User: What is the target?

Model: It is a bacterial HNH nuclease domain-containing protein, or possibly one domain of it. The binder is a 63-residue minibinder.

User: Here are the starting sequences.

Target: MRLEDWLLSETDDSCAICGIRGNQILTIHHIDNDHSNNVYDNTIILCHNCHNQHHQDKGLTRNHIENRKRHLIQKTLTQYGLNAMKIANRNRFGVVAMPFLLYHLVDLGYMTKEERQMGYGNQEDATARFAITENGSLLLHKWFS

Binder: SDEAAEEFAKKLPQIEEIIEKYKGEIPPKMLEYIRDVAIDVLKKYPDLTIEEVEGFAKQIKNN

Predicted complex (target, then binder):
Amino acid sequence: MRLEDWLLSETDDSCAICGIRGNQILTIHHIDNDHSNNVYDNTIILCHNCHNQHHQDKGLTRNHIENRKRHLIQKTLTQYGLNAMKIANRNRFGVVAMPFLLYHLVDLGYMTKEERQMGYGNQEDATARFAITENGSLLLHKWFS
Amino acid sequence: SDEAAEEFAKKLPQIEEIIEKYKGEIPPKMLEYIRDVAIDVLKKYPDLTIEEVEGFAKQIKNN
């Protein structure tokens, strides 16, 4: 999935702060104010009103936005996925899981799936070994350390 | 280095002891996989402990 698809999906096509819906009134806000930093954890969907409240210092702070994004990250990655990343971050063997539980982390670039087959399973359902990526480790450090 | 090769040679029998311990609890193909991965990790990290290898076997057993 593209970055925009992840961002809209995590808020159900709505503003992350106020919940208002409507594509013409939604924008992607870069949390660090660096528009070249187009990564999942630096971006969040805001309506124009919330975006303006933030830039005008009208009660919507960067801390408020970051706290909301941390919740969205936890929901989007799932608790299972975050736990798997934490294990793989400390374990030189990585983590073993059914691929359907971790596909979203592979797609987001936070984990990789080993190609070597484990046991006798067929390819779709075969338990596999997963390793954390550098981006996955950076995400854990920034948001969940 | 000669020190790394000696540590590698000492740990191979210990890995086989772990594999033998889990016969009957882990399917033969998965034991083969555990051995292969443990050897690959040992090549990269000569200080790999046998406790870490057994931890991996337990992870596979529980999944």

Where do they meet?

Model: The target's site includes the loop residues Arg92, Phe93 and Glu114, the loop stretch from Arg116 to Tyr120, and the strand residues Val95, Val96 and Arg129. The binder faces them with helices 2 and 3 and the connecting loop. All structures and outcomes here are computed, with no binding measured. Each variant is compared with the parent sequence, the best design so far.

User: What do Q59M and I60V do in helix 3?

Model: The binder's Gln59 rests on the target's Val95 and Val96 and hydrogen-bonds to the Val96 backbone, while Ile60 grazes Val96 and Met118. The variant outperforms in silico and becomes the parent sequence. Met59 keeps both valine contacts without the hydrogen bond, and Val60 settles against Met118. Nonpolar packing probably suits this patch, though neither swap can be credited separately.

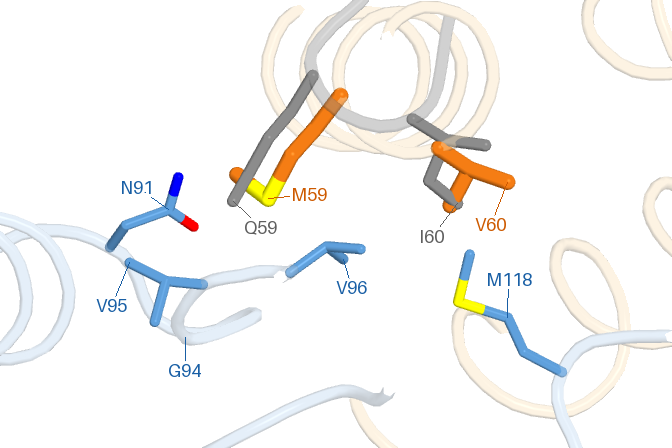
Q59M and I60V near the target's Val95, Val96 and Met118, with old side chains gray, new ones orange and target residues blue. Each close-up shows one of several predicted models, with close polar atoms joined by dashes; only those that persist from model to model count as bonds in the text.

User: What about D40Q with E52D?

Model: The binder's Asp40 and Glu52 form salt bridges with the target's Arg116 and Arg92, respectively. The modelled interaction gets much weaker, and no reliable pose emerges. Removing one charge and shortening the reach of another may disrupt both bridges.

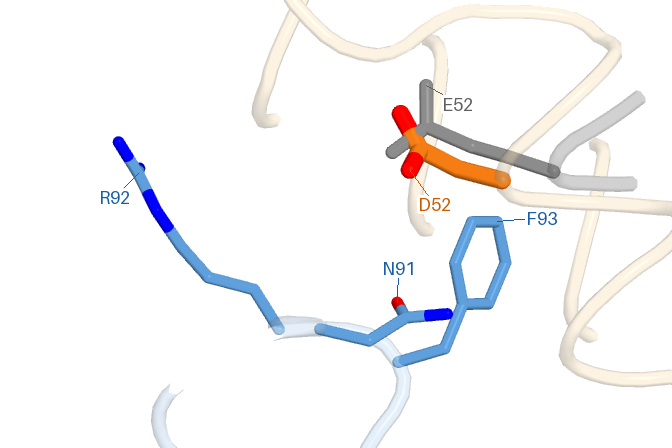
E52D beside the target's Arg92 and Phe93.

User: And Y33T with L48E?

Model: Tyr33, in binder helix 2, hydrogen-bonds to the target's Glu114 and lies against it and Arg116 through Met118. The binder's loop residue Leu48 touches Phe93. This variant underperforms in silico. Thr33 keeps Arg116 and Met118 and bonds to the Gln117 backbone, but loses Glu114. Glu48 turns to Arg92, bonding to its backbone, while the binder's Asp47 and Glu52 lose their bridges to that arginine. Those losses may outweigh new packing nearby.

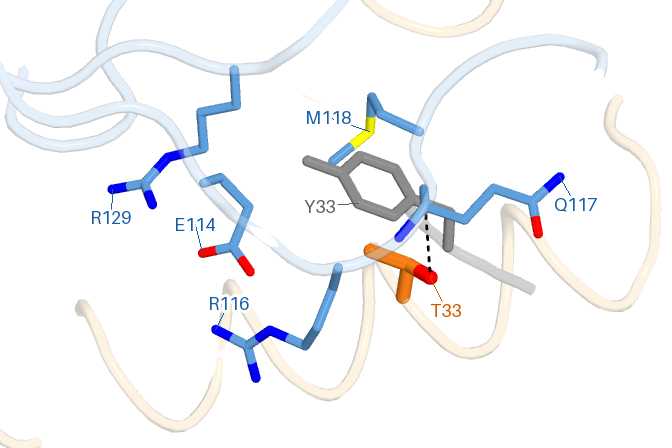
Y33T among the target's Glu114, Arg116, Gln117 and Met118.

User: How do K29W and L48W fare?

Model: Lys29, in binder helix 2, leans on the target's Tyr120, and Leu48 on Phe93. With two tryptophans, the variant falls far behind in silico. Its placement is uncertain, and either bulky ring could be crowding the interface.

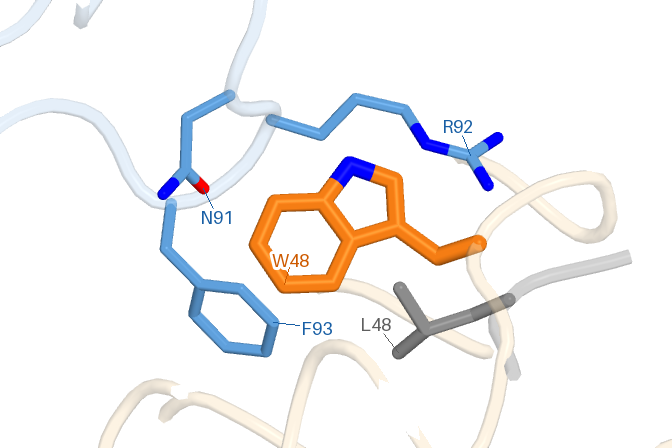
L48W near the target's Arg92 and Phe93, overlaid on the parent's pose.

User: What does F56Y do alone?

Model: Phe56, in binder helix 3, sits against the target's Phe93 and Arg129. The swap greatly weakens the modelled interaction, leaving no dependable pose. Tyrosine adds only a hydroxyl, which may lack room or a hydrogen-bond partner here.

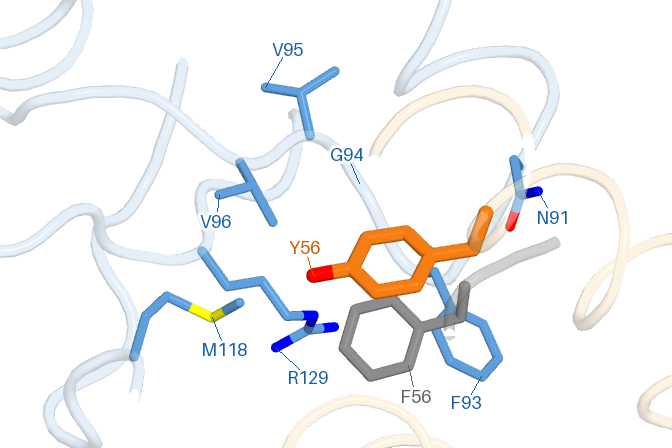
F56Y near the target's Phe93, Val96 and Arg129.

User: And L48I together with F56Y?

Model: Both original residues touch the target's Phe93, and Phe56 also meets Arg129. The pair underperforms badly in silico. Yet Tyr56 keeps those contacts and Ile48 adds Arg92. The binder's Tyr33 loses its bond to Glu114, but the contacts do little to explain so large a drop.

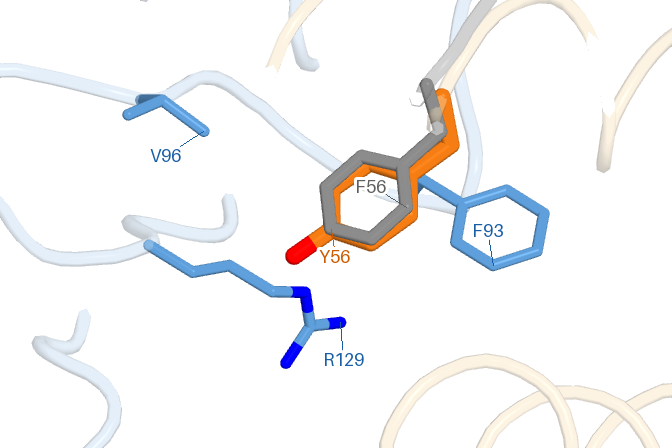
F56Y with the target's Phe93, Val96 and Arg129.

User: Suppose F56Y comes with M59E?

Model: Alongside Phe56 on the target's Phe93 and Arg129, the binder's Met59 covers Val95 and Val96. The modelled interaction is far weaker, with no trustworthy pose. A charge beside valines may be costly, but F56Y alone already does comparable harm.

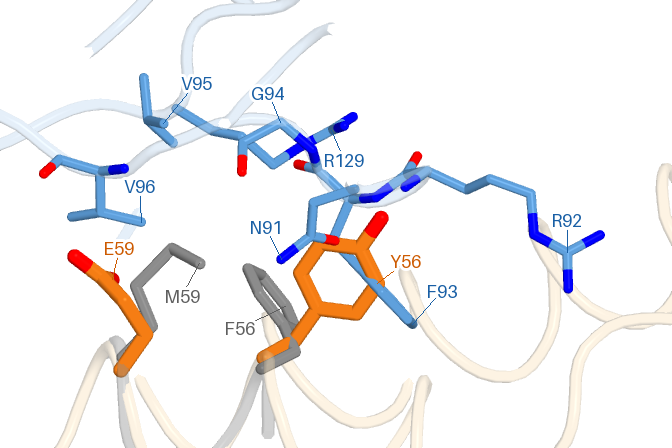
F56Y and M59E near the target's Phe93, Val95, Val96 and Arg129, overlaid on the parent's pose.

User: What happens with Y33W and M59R?

Model: The binder's Tyr33 spans the target's Glu114 and Arg116 through Met118, and Met59 lies on the two valines. In silico, this variant underperforms by a wide margin. Trp33 reaches Val96 and Arg129 and bonds to the Arg116 backbone, but gives up Glu114. Arg59 leaves the valines and only brushes Asn91 and Phe93, while the binder's Asn63 loses Val96. Disturbing the valine patch is a plausible cause, though the swaps cannot be separated.

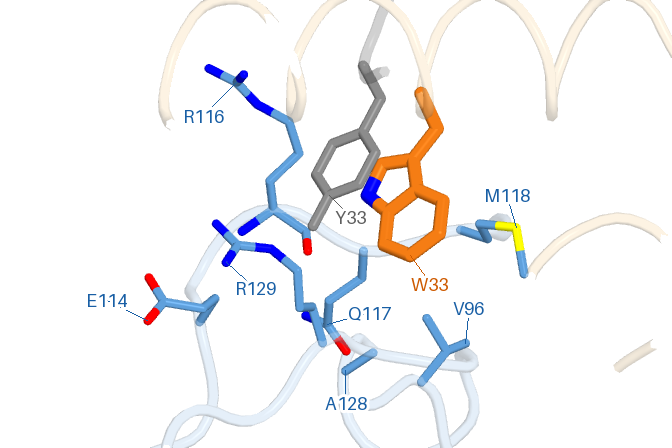
Y33W among the target's Val96, Arg116, Met118 and Arg129.

User: What about A38L?

Model: Ala38, in binder helix 2, touches the target's Phe93. Leucine makes the modelled interaction much weaker, and the binder finds no convincing position. The space beside that ring probably fits only a small side chain.

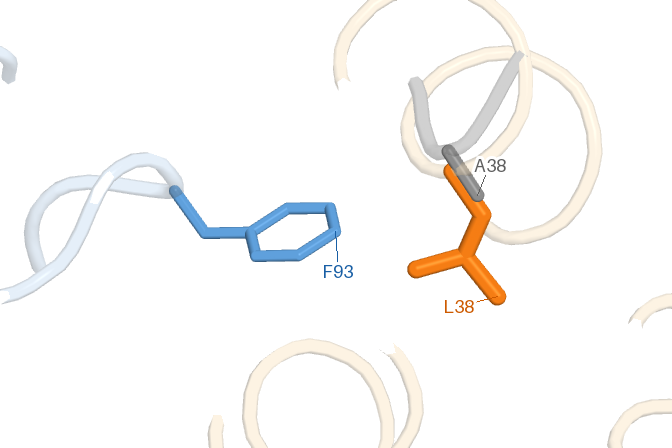
A38L beside the target's Phe93, overlaid on the parent's pose.

User: And L48P?

Model: Leu48 reaches the target's Phe93 from the binder's loop. The proline variant heavily underperforms in silico and has no reliable pose. Proline has less reach and restricts the backbone, so it may both remove packing and distort the loop.

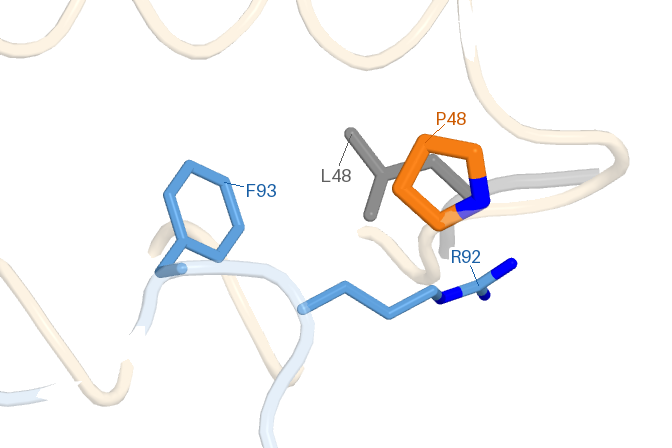
L48P near the target's Arg92 and Phe93, overlaid on the parent's pose.

User: How does V41L compare?

Model: Val41, in binder helix 2, also contacts the target's Phe93. The modelled interaction gets stronger, and this variant becomes the parent sequence. Leu41 stays on Phe93, the binder's Glu52 and Val53 join it there, and Met59 gains Gly94, although Tyr33 loses its hydrogen bond to Glu114. A slightly longer nonpolar side chain seems to complete the pocket around the ring.

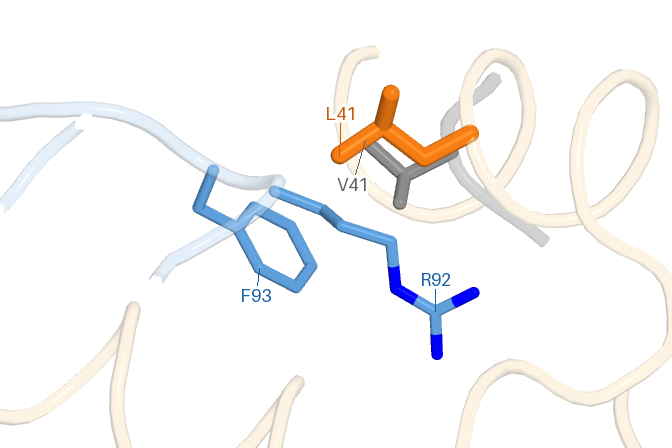
V41L beside the target's Arg92 and Phe93.

User: What follows from K29L with L41W?

Model: The binder's Lys29 now rests on the target's Gly119 and Tyr120, and Leu41 on Phe93. The variant underperforms severely in silico, without a credible pose. Tryptophan may overfill the pocket, but replacing the lysine could also matter.

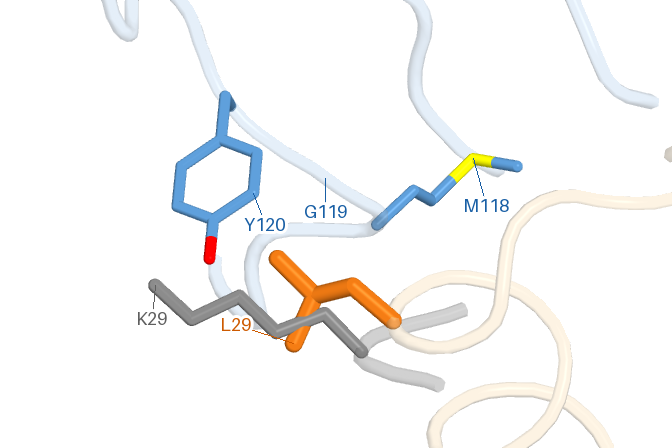
K29L near the target's Met118, Gly119 and Tyr120.

User: What about D40Q by itself?

Model: Asp40, in binder helix 2, pairs with the target's Arg116. The modelled interaction weakens sharply. Gln40 holds no lasting contact, and the binder's Tyr33 regains its Glu114 bond but loses Gln117. Neutral glutamine cannot form a salt bridge, suggesting that the charge pair matters.

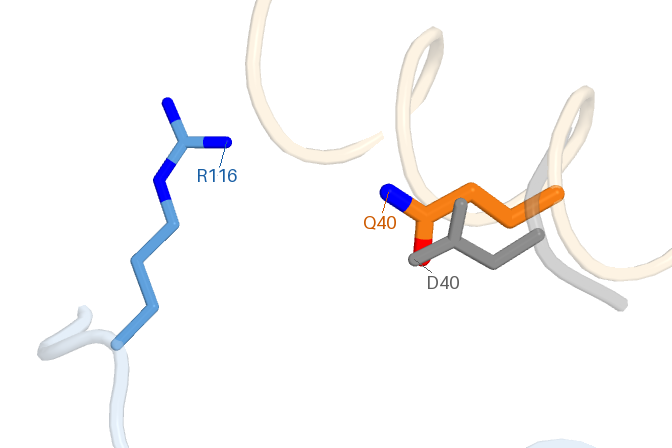
D40Q beside the target's Arg116.

User: And L41Q?

Model: The binder's Leu41 is part of the pocket holding the target's Phe93. Glutamine underperforms in silico. The binder adopts a different pose, where Gln41 only skims the target's Pro99, Phe100 and Tyr103. A polar amide probably suits the Phe93 pocket less well than leucine.

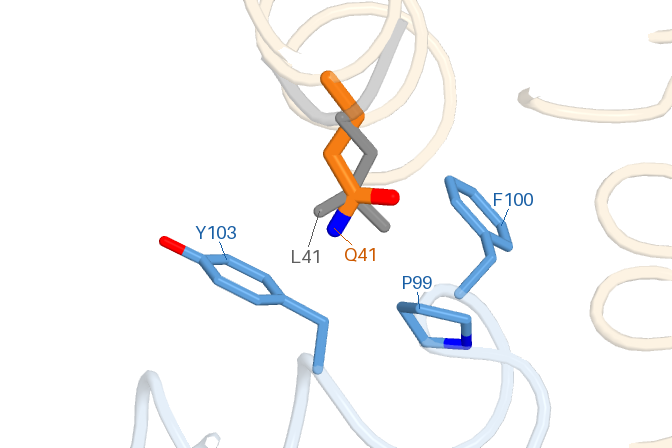
L41Q near the target's Pro99, Phe100 and Tyr103, with the old binder overlaid on the new pose.

User: How about K29R with F56Y?

Model: The binder's Lys29 contacts the target's Gly119 and Tyr120, and Phe56 contacts Phe93 and Arg129. A much weaker modelled interaction results, with the pose unresolved. That fits the other Tyr56 variants, so it says little about arginine at position 29.

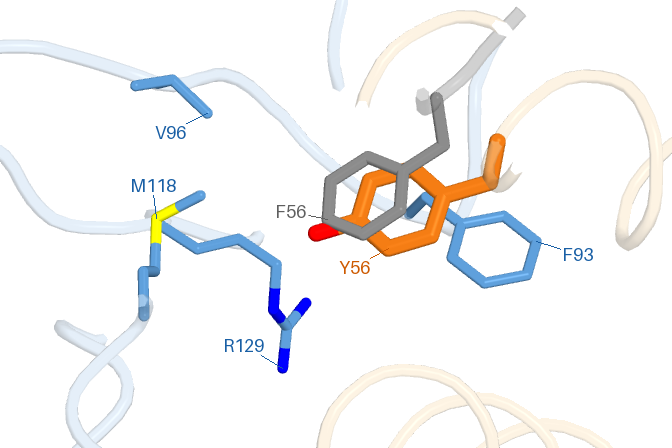
F56Y near the target's Phe93, Val96, Met118 and Arg129.

User: And M30L with Y45R?

Model: Met30, in binder helix 2, lies against the target's Met118 and Gly119, and the loop residue Tyr45 against Arg92. The variant greatly underperforms in silico and yields no dependable pose. Arg45 may repel Arg92, or branched leucine may fit less well than flexible methionine.

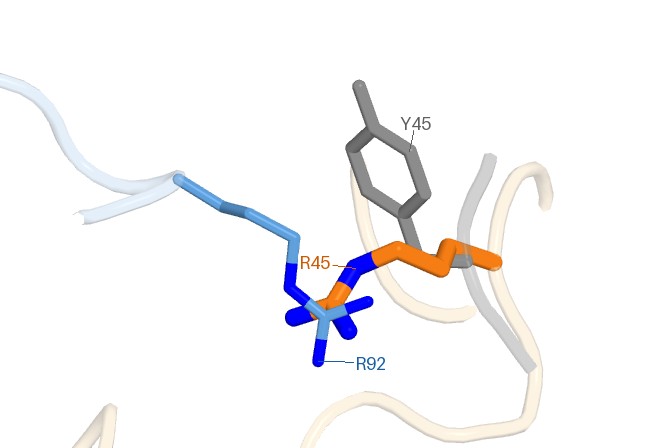
Y45R beside the target's Arg92, overlaid on the parent's pose.

User: Which design is best overall?

Model: The one carrying Q59M, I60V and V41L. It far outperforms the start in silico, and its interface is predicted with confidence.

Final sequence: SDEAAEEFAKKLPQIEEIIEKYKGEIPPKMLEYIRDVAIDLLKKYPDLTIEEVEGFAKMVKNN

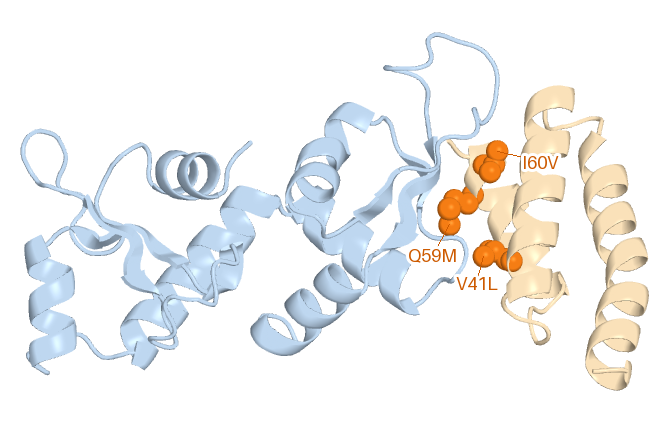
The final complex, with the target pale blue, the binder pale orange and the V41L, Q59M and I60V side chains as orange spheres.

User: What does this target want from a binder?

Model: The predictions favor a snug, mostly nonpolar pocket around the target's Phe93, built from the binder's Val37, Ala38, Leu41, Leu48, Val53 and Phe56. They prefer small alanine at 38, leucine at 41 and 48, and phenylalanine at 56.

They also favor acidic partners for the target's arginines. The binder's Asp40 with Arg116 has the clearest support, while Asp47 and Glu52 pair with Arg92. Further packing comes from Met59 on the target's Val95 and Val96, Val60 and Met30 on Met118, Lys29 on Tyr120, Tyr45 on Arg92, and Tyr33 along the Glu114 to Met118 loop. Swaps at 29, 30, 33, 45, 52, 59 and 60 appear only in pairs, so their individual needs are less certain.

The predictions disfavor extra bulk at binder position 38, a neutral amide at 40, a polar one at 41, proline at 48 and tyrosine at 56. More tentatively, they argue against charge at 59 and tryptophan beside the target's Phe93.